Recognition of a bacterial DUF3764 protein by an antibody Fv

A largely helical surface that mixes charged and nonpolar side chains poses a problem of balance: a binder must cover the nonpolar patches while compensating the polar groups it strips of water. The site considered here, on a bacterial DUF3764 domain-containing protein, sets a lysine, a proline and several carboxylates close together.

Target sequence: MKIIASIKLTKGYEHWKSAIESEHHKKTREDFGIFSLEFGYQEESGRVFIVEEMESAVSGNQFLAKNPDYVDEDGVDPSSLQVIVLKS

Starting antibody Fv: VH: EVQLQQSGAELVKPGASVKLSCKASGYTSTNNRVHWVKQRPGRGLEWIGRINLDSGIIKYNLKFKSKATLTVDKPSSTAYMQLSSLTSEDSAVYYCARRVETRRIDVWYWGQGTTLTVSS VL: QAVVTQESALTTSPGETVTLTCRSSTGAVSDVIYVNWVQEKPRHLFTGLIGGDTNLEPGVPARFSGSLIGNKAALTITGAQTEDEAIYFCALQNYRGMVFGGGTKLTVL

Modelled complex:
């Protein structure tokens, strides 16, 4: 299924982008069934918007609950997570 | 096989400090975290905090932030919890527990527990 | 601060199906939190049963199953056995940490 996720950054866009573009981060989220298609940063809100495909009914909160060290490593505020489910 | 070996029972006086240990053995995966849990009779289980054995990243339950200090000795894969300013309320069995990923599932391994008795 | 509520005690008989429940005061269990179930037997023997909502841990007998319905999680034992007499805790987890329920004492007579 396809979603748009958005989350507020706590360490800035360049930090977040560098973290999520690493091979180990990509492998970890893909092993969890999350595939990022596109993303962009909205400076006014301090949020990234991510177009994702999900292999199964998995949520970003479940990913962060199982990988909680990424909260600080990626520099995100999990309480700000918003998800829009897209129908295709 | 993953095992958690905890230090032996402790009998201590009020006002003292104690340092409990939890040695992790066996193979490890990524996201290598040890959790600490307090059990008192009739009080259930209370999560104290967690520490990542590789990175040293710590998260505390706010209730225990001023009571417990978590550390790790990375070469020995040993997690430590120091409890300070001991009172009778600290008398409990303390467990360490470890999450190991085998796929998308978490497998939880528990230590045998350490009994702490704070006796005036 | 979330409160996690479980039945304090349940009694069943060998061969019967019994369901233990776990409820959070602060929201739907499936949205922000995932659930683990752990068994405590005498002499402080703790064994993980469900390692993430519904996922049976390796080596756990197939009579154990986990489920999620709204803001409630359940552990079902289909065909309870005398060795299933124990205390069962649920733990709700998110990125901040864990909260345990008070535990359910299961008696098998």
């Amino acid at each position: 299924m396809k979603i748009i996720a958005s989350i507020k950054l706590t360490k800035g866009y360049e930090h977040w982008k560098s973290a999520i573009e690493s091979e180990h981060h990509k492998k970890t989220r893909e092993d969890f069934g999350i595939f990022s298609l596109e993303f962009g940063y909205q400076e006014e809100s301090g949020r990234v918007f991510i177009v994702e495909e999900m292999e199964s009914a998995v949520s970003g909160n479940q990913f962060l609950a199982k990988n909680p060290d990424y909260v600080d490593e990626d520099g995100v505020d999990p309480s700000s997570l918003q998800v829009i489910v897209l129908k295709s | 096989e993953v095992q958690l070996q905890q230090s032996g029972a402790e009998l201590v006086k009020p006002g003292a400090s104690v340092k409990l240990s939890c040695k992790a053995s066996g193979y490890t995966s990524t996201n290598n975290r040890v959790h600490w849990v307090k059990q008192r009779p009739g009080r259930g289980l209370e999560w104290i905090g967690r520490i990542n054995l590789d990175s040293g990243i710590i998260k505390y339950n706010l209730k225990f932030k001023s009571k417990a200090t978590l550390t790790v000795d990375k070469p020995s894969s040993t997690a430590y919890m120091q409890l300070s300013s001991l009172t009778s309320e600290d008398s409990a069995v303390y467990y360490c527990a470890r999450r190991v990923e085998t796929r998308r599932i978490d497998v939880w391994y528990w230590g045998q527990g350490t009994t702490l008795t704070v006796s005036s | 601060q979330a409160v996690v509520t479980q039945e304090s005690a349940l009694t069943t008989s060998p061969g019967e199906t019994v369901t233990l429940t776990c409820r959070s005061s602060t929201g739907a269990v499936s949205d922000v939190i995932y659930v683990n179930w752990v068994q405590e037997k005498p002499r402080h023997l703790f064994t993980g049963l469900i390692g993430g909502d519904t996922n049976l841990e390796p080596g756990v007998p197939a009579r154990f199953s986990g489920s999620l319905i709204g803001n409630k999680a359940a552990l079902t034992i289909t065909g309870a056995q005398t060795e299933d007499e124990a205390i069962y805790f649920c733990a709700l987890q998110n990125y901040r940490g864990m909260v345990f329920g008070g535990g359910t004492k299961l008696t098998v007579l």

Binder residues carry H: for the heavy chain or L: for the light chain, and target residues have no prefix. Numbering is sequential along each chain and follows no antibody scheme. All structures and binding effects described here are computed, not measured.

In the starting model, H:R33 and H:R99 hydrogen-bond to the backbone of K66, while H:R33, H:N52 and H:I57 gather around D69. H:R50 and L:Y95 lie against P68, and H:R104 pairs with E55. Each candidate is made from, and compared with, the baseline, meaning the best design so far.

1. L:Y34→F removes the hydroxyl from a CDR-L1 ring that rests on K66. Predicted binding is essentially unchanged, and the starting design remains the baseline. The phenylalanine touches Q62 and A65 as well as K66, but L:D53 loses its hydrogen bond to Q62. Broader packing may offset the polar loss.

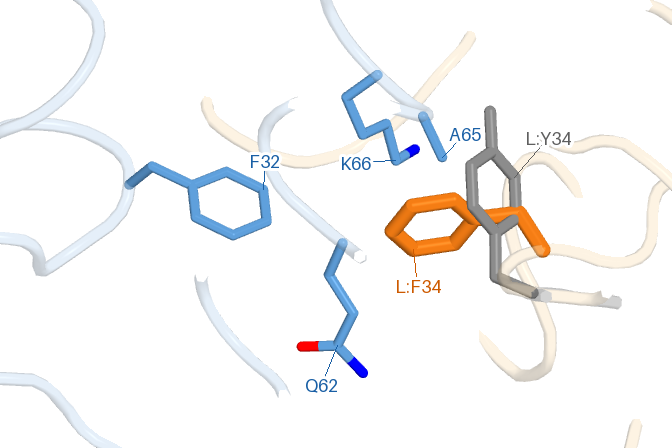
L:Y34→F beside Q62, A65 and K66, with the old side chain gray, the new one orange and target residues blue. The close-ups each come from a single predicted structure, whose polar contacts are dashed; some don't hold up in repeat predictions, and the text doesn't count them.

2. L:N94→R puts a long cation in place of a CDR-L3 amide that grazes A65. The candidate ranks worse and is set aside. No reliable pose emerges, so the cause is uncertain, though added bulk or positive charge near K66 could be responsible.

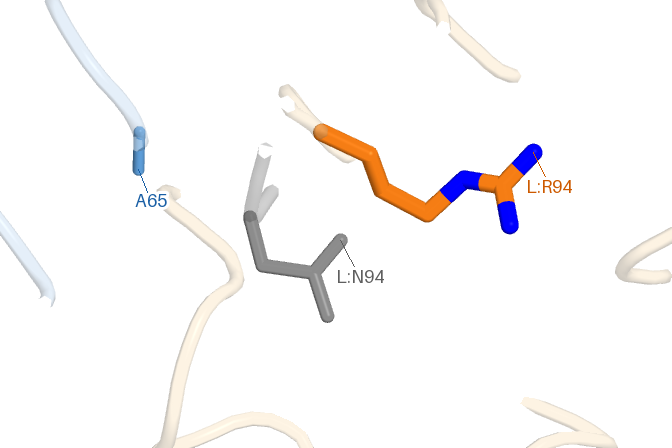
L:N94→R with target residue A65.

3. H:R33→Y replaces the CDR-H1 arginine that bonds to the K66 backbone, lies on P68 and forms a salt bridge with D69. Predicted binding is stronger, and this becomes the baseline. Tyrosine covers P68 and D69 and hydrogen-bonds to the latter. Aromatic rings pair well with proline, and that fit, together with a polar link to D69, plausibly outweighs the lost ion pair.

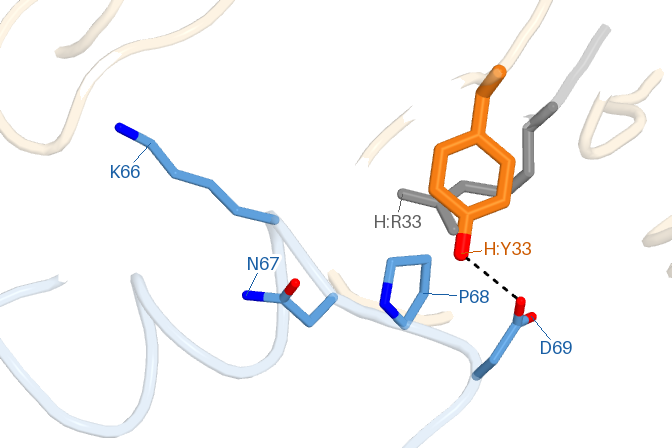
H:R33→Y with K66, N67, P68 and D69.

4. L:Y34→L / L:Q93→E changes a ring now touching Q62 and K66, along with a CDR-L3 glutamine at the edge of A65. The pair scores above the baseline, and both replacements are kept. Leucine fits against Q62, A65 and K66, the glutamate still only brushes A65, and H:R99 loses its bond to the K66 backbone. A better nonpolar fit or a more favorable charge near K66 may contribute, but the two cannot be separated.

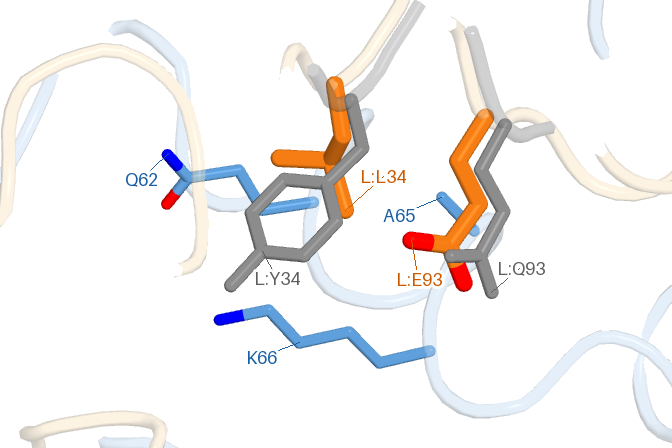
L:Y34→L / L:Q93→E with Q62, A65 and K66.

5. H:R50→Y / L:L34→M / L:G52→A alters the CDR-H2 arginine on P68, the newly placed leucine, and a CDR-L2 glycine with no lasting target contact. The result is expected to be a weaker binder and is dropped. Tyrosine still meets P68 and alanine grazes K66, but methionine lacks the A65 contact. L:Y95 also leaves P68, and H:N31 loses a bond to the K66 backbone. The fit seems to loosen, though no single replacement can be blamed.

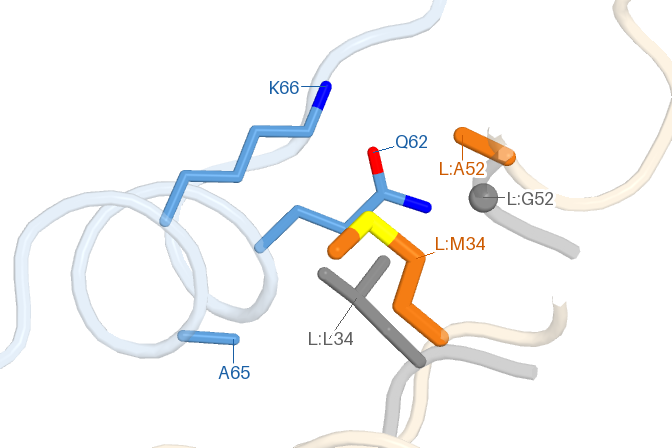
L:L34→M / L:G52→A with Q62, A65 and K66.

6. H:I57→T makes a CDR-H2 side chain lying on D69 smaller and more polar. It scores below the baseline, so isoleucine stays. Threonine contacts D72 and E73 instead, and both it and H:S55 hydrogen-bond to E73. Meanwhile the H:N31 bond to K66 and the packing of L:Y95 on P68 disappear. The new bonds apparently fail to repay what is lost near the center of the site.

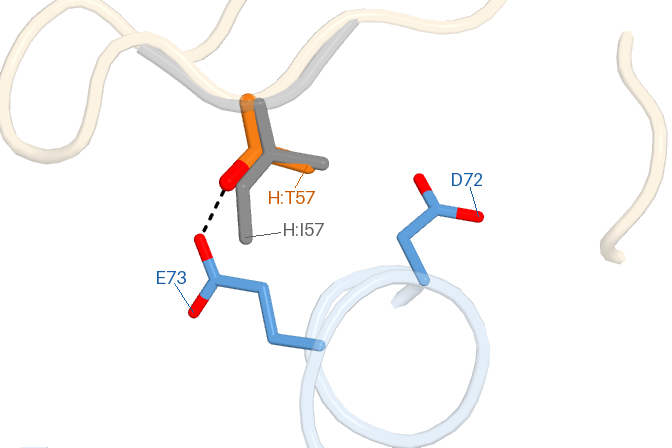
H:I57→T with D72 and E73, the old binder laid onto the new pose.

7. H:D106→N neutralizes a CDR-H3 carboxylate that forms a salt bridge with K66. The candidate ranks about level, and the baseline stands. Asparagine hydrogen-bonds to K66, while H:Y33 gains a bond to the D69 backbone and H:N31 loses its bond to the K66 backbone. A neutral acceptor seems an adequate partner for this lysine.

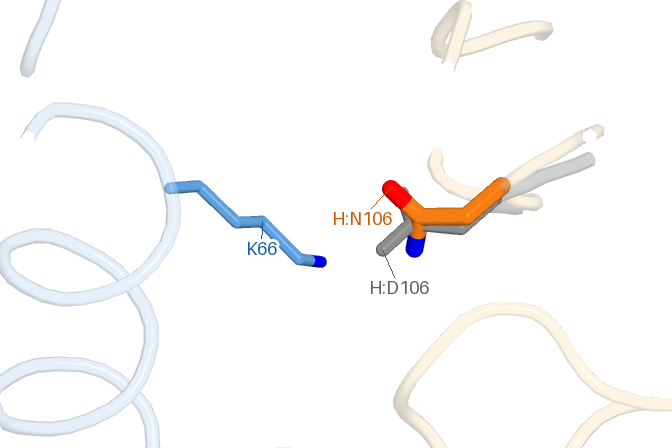
H:D106→N with target residue K66.

8. L:D53→H exchanges a CDR-L2 aspartate, by now only just in reach of Q62, for an imidazole. The model finds little difference, and aspartate is retained. Histidine meets Q62 just as lightly, which suggests that little depends on this contact.

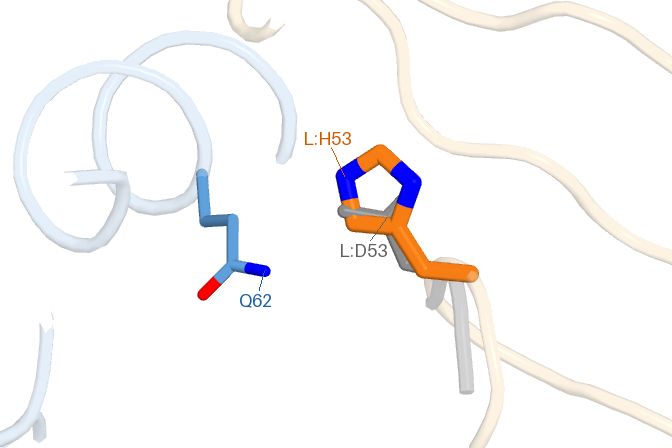
L:D53→H with target residue Q62.

9. L:L34→M / L:N94→T replaces the leucine spanning Q62, A65 and K66 and the asparagine bordering A65. Predicted binding is weaker, and neither is adopted. Methionine holds only K66, threonine makes no persistent contact, and the H:R104 salt bridge to E55 is lost. Methionine again covers less of the helix than branched leucine, a possible cause, although it is never tested alone.

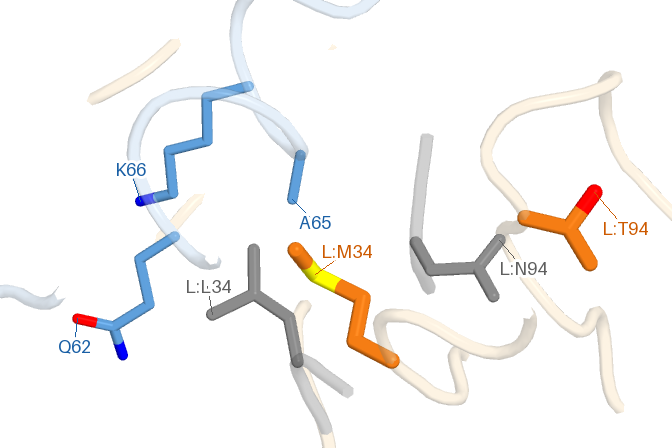
L:L34→M / L:N94→T with Q62, A65 and K66.

10. H:Y33→T / H:S55→T / L:Y95→R changes the tyrosine on P68 and D69, a serine that skims D69, and the tyrosine covering P68, V71 and P78. By the model, this candidate is far less likely to bind, and it is discarded. It cannot be placed on the target with confidence. Removing both rings from around P68 is a plausible cause, but the individual effects are unresolved.

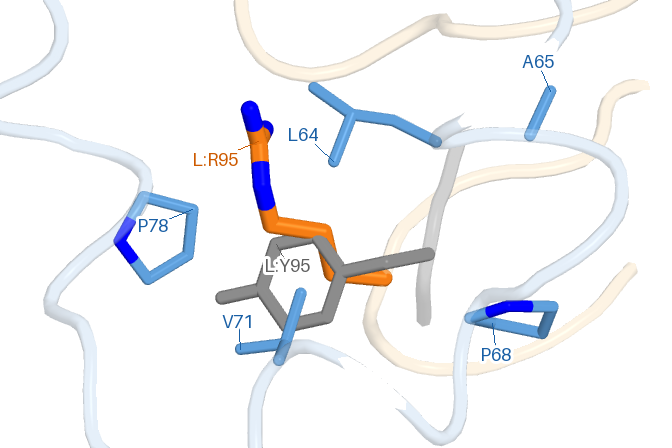
L:Y95→R with L64, A65, P68, V71 and P78.

11. H:R50→E reverses the charge of the arginine lying against P68. It ranks far worse and is not kept. With no dependable pose, any explanation is inference: glutamate offers less length for packing and may be repelled by the nearby acidic run of D69, D72 and E73.

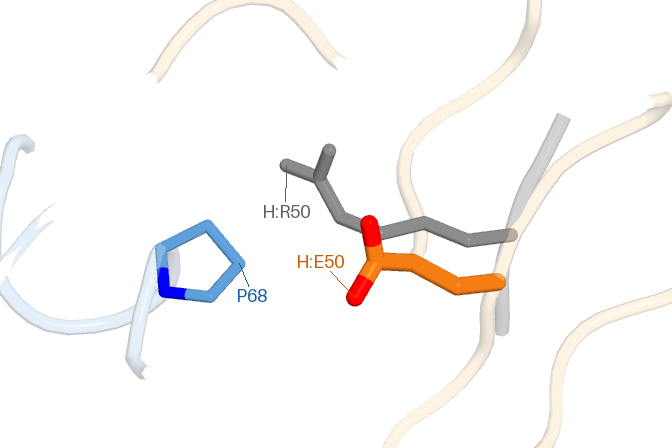
H:R50→E with target residue P68.

12. H:R50→Y / L:L34→Y replaces that same arginine on P68 and restores the original ring where leucine meets Q62, A65 and K66. The pair scores far below the baseline, which stays in place. Its binding geometry is uncertain. Since L:Y34 is compatible with the starting pose and every candidate lacking H:R50 falls back, suspicion rests partly on the arginine's loss, though the reversion may add to it.

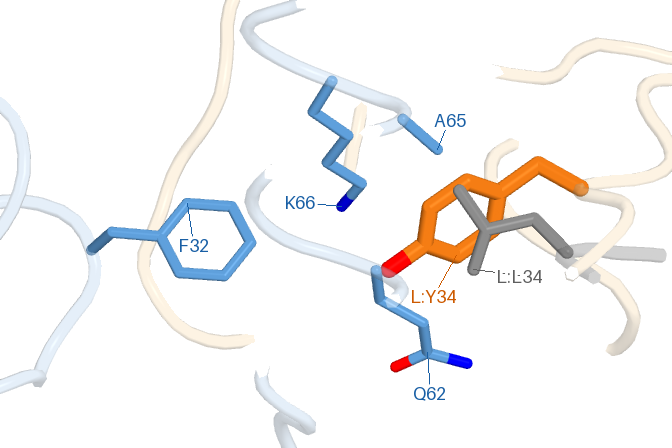
L:L34→Y with F32, Q62, A65 and K66.

13. H:E101→L gives a nonpolar side chain to a CDR-H3 position where glutamate lies against K66 without a salt bridge. The candidate is expected to be a stronger binder and becomes the baseline. Leucine keeps the K66 contact, and H:Y33 gains a bond to the D69 backbone. An uncharged group may be cheaper to bury along the lysine's hydrocarbon stem than an unpaired carboxylate.

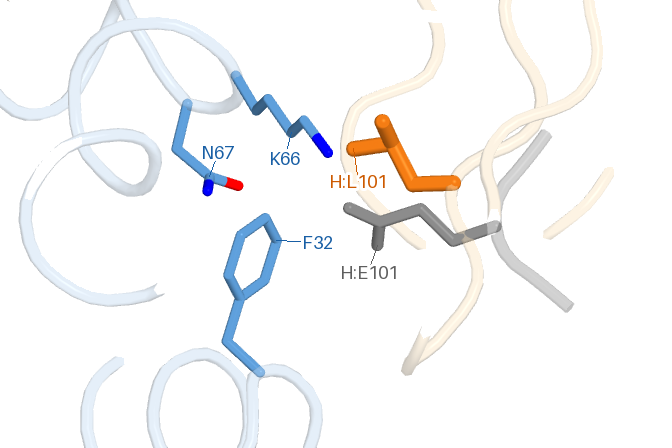
H:E101→L with F32, K66 and N67.

14. H:R104→Y replaces a CDR-H3 arginine that, in this baseline, only brushes E55. Predicted binding weakens, so arginine remains. Tyrosine finds no steady partner, and H:D106 no longer rests on K66, although H:R103 gains a backbone-to-backbone bond with target D31. Attraction between arginine and E55 may matter even without close contact.

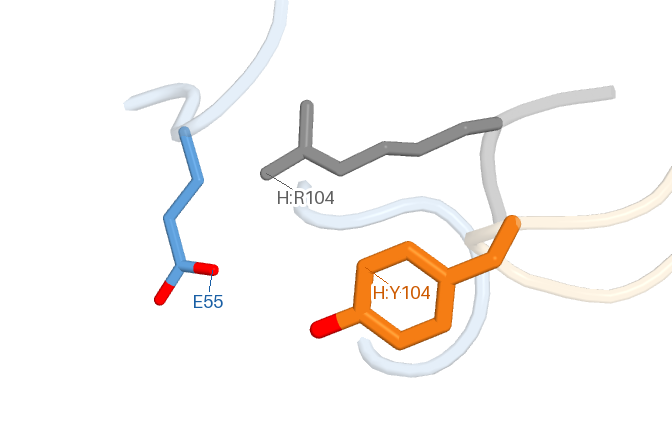
H:R104→Y with target residue E55.

15. H:I57→T / L:S30→T / L:V32→G revisits the isoleucine on D69 and alters CDR-L1, where the serine has no regular target contact and the valine grazes N61, A65 and L81. The combination scores about the same as the baseline and is not carried forward. H:T57 and H:S55 again bond to E73, H:R50 gains a salt bridge to D72, and glycine skims N61 and A65. Unlike in candidate 6, L:Y95 keeps hold of P68, which may explain the milder result, but both the baseline and the accompanying replacements differ.

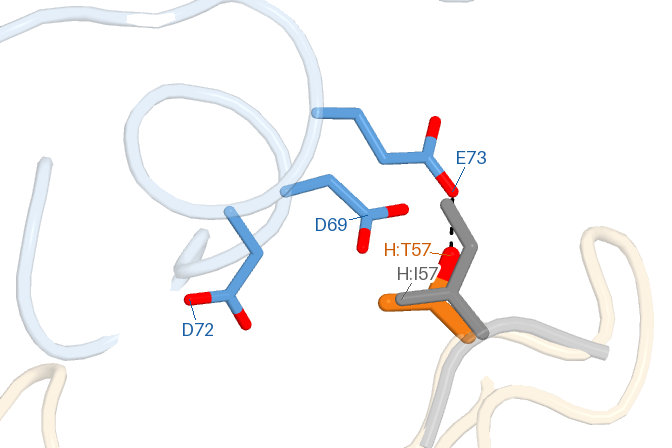
H:I57→T with D69, D72 and E73, the old binder laid onto the new pose.

16. H:L101→H / L:S30→T / L:N94→D changes the leucine on K66, the same noncontacting serine, and the asparagine at the margin of A65. The candidate ranks better, and all three replacements enter the baseline. Histidine lies against F32, while L:T30 has no steady contact and L:D94 only grazes A65. Elsewhere H:T30 meets T28, H:N31 hydrogen-bonds to Y70, and the L:D31 backbone bonds to Q62. Ring packing, a wider footprint and added negative charge near K66 could each help, but none is isolated.

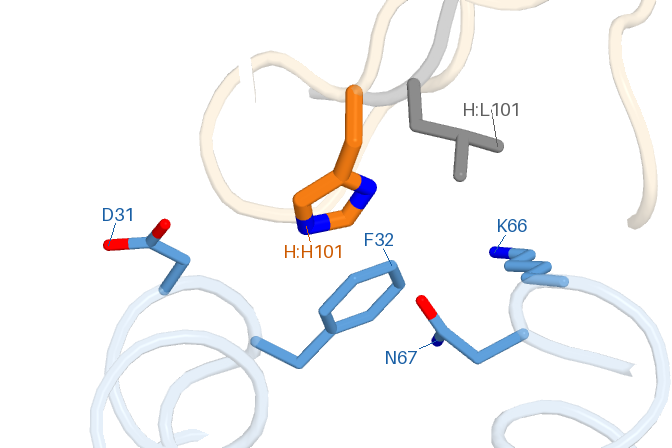
H:L101→H with target residues D31, F32, K66 and N67.

17. H:N52→Y substitutes a large ring for the CDR-H2 amide that hydrogen-bonds to D69. Predicted binding is far weaker, and asparagine is kept. Tyrosine hardly engages D69, and H:N31 loses its bonds to N67 and Y70. The ring probably cannot reproduce the short amide's geometry and disturbs the neighboring polar network.

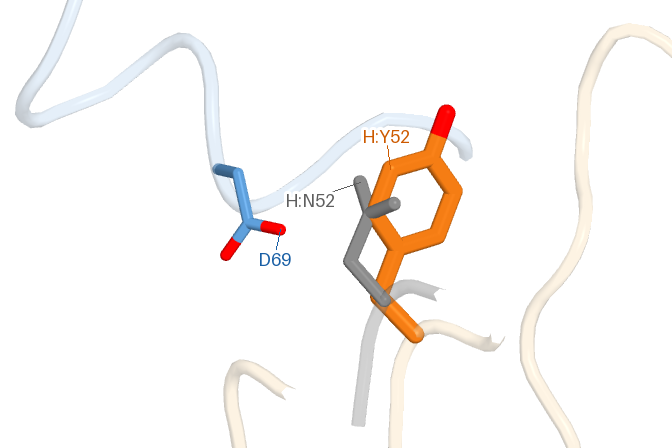
H:N52→Y with target residue D69.

18. L:E93→R reverses the charge of a glutamate that has only a glancing contact with A65. The candidate ranks far worse, leaving the baseline unchanged. The pose shifts: the new arginine pairs with D69, H:R50 with D69 and D72, and H:K59 with D72. At the same time H:T30 leaves T28, and H:N31 loses N67 and Y70. The added positive charge appears to draw the Fv toward the acidic patch, where new salt bridges do not make up for the lost fit.

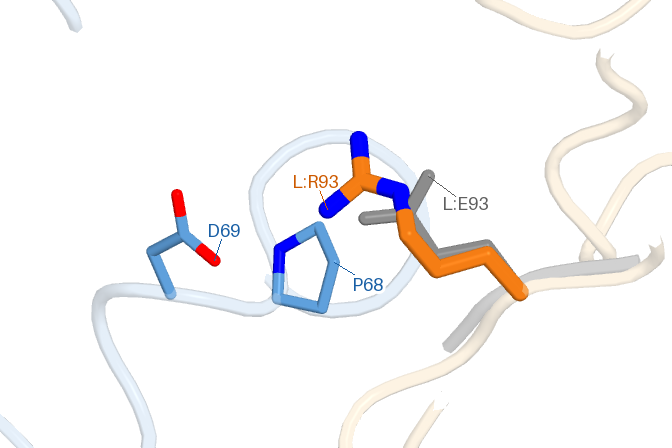
L:E93→R with P68 and D69, the old binder laid onto the new pose.

The best design overall is candidate 16: VH: EVQLQQSGAELVKPGASVKLSCKASGYTSTNNYVHWVKQRPGRGLEWIGRINLDSGIIKYNLKFKSKATLTVDKPSSTAYMQLSSLTSEDSAVYYCARRVHTRRIDVWYWGQGTTLTVSS VL: QAVVTQESALTTSPGETVTLTCRSSTGAVTDVILVNWVQEKPRHLFTGLIGGDTNLEPGVPARFSGSLIGNKAALTITGAQTEDEAIYFCALEDYRGMVFGGGTKLTVL

Relative to the start it carries H:R33→Y / H:E101→H / L:S30→T / L:Y34→L / L:Q93→E / L:N94→D. It ranks far better than the starting Fv, and its interface is predicted with moderate confidence.

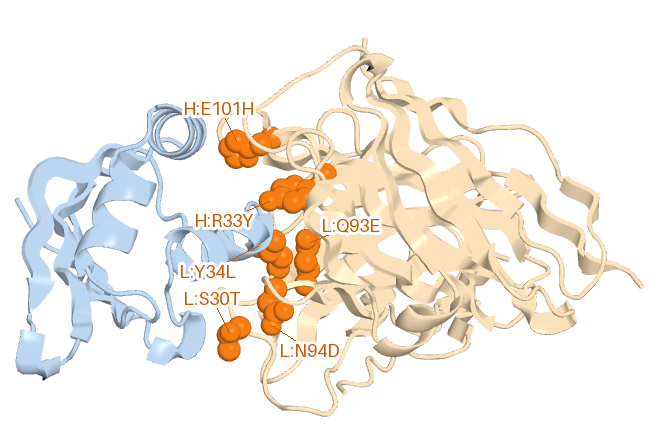
The final complex, with the target pale blue, the binder pale orange and side chains that differ from the start as orange spheres.

The predictions favor a binder centered on the stretch from K66 to D69. Around P68 they favor tyrosines at H:33 and L:95, the latter extending to V71 and P78, together with arginine at H:50. D69 is well served by neutral hydrogen-bond donors, H:Y33 and the compact H:N52, with H:I57 packed alongside. K66 suits an acceptor at H:106, either aspartate or asparagine, and an uncharged side chain at H:101. At the edges, H:R104 faces E55, while H:T30 and H:N31 reach T28, N67 and Y70. Leucine at L:34 and acids at L:93 and L:94 belong to the favored pattern, though each arrives with other replacements.

The predictions argue against arginine at L:93 or L:94, an acid at H:50, a bulky ring at H:52 or H:104, and combinations that strip the tyrosines from P68 or put methionine at L:34. New bonds to D72 and E73 bring no predicted gain in these candidates, and where they come at the expense of established contacts, predicted binding is weaker.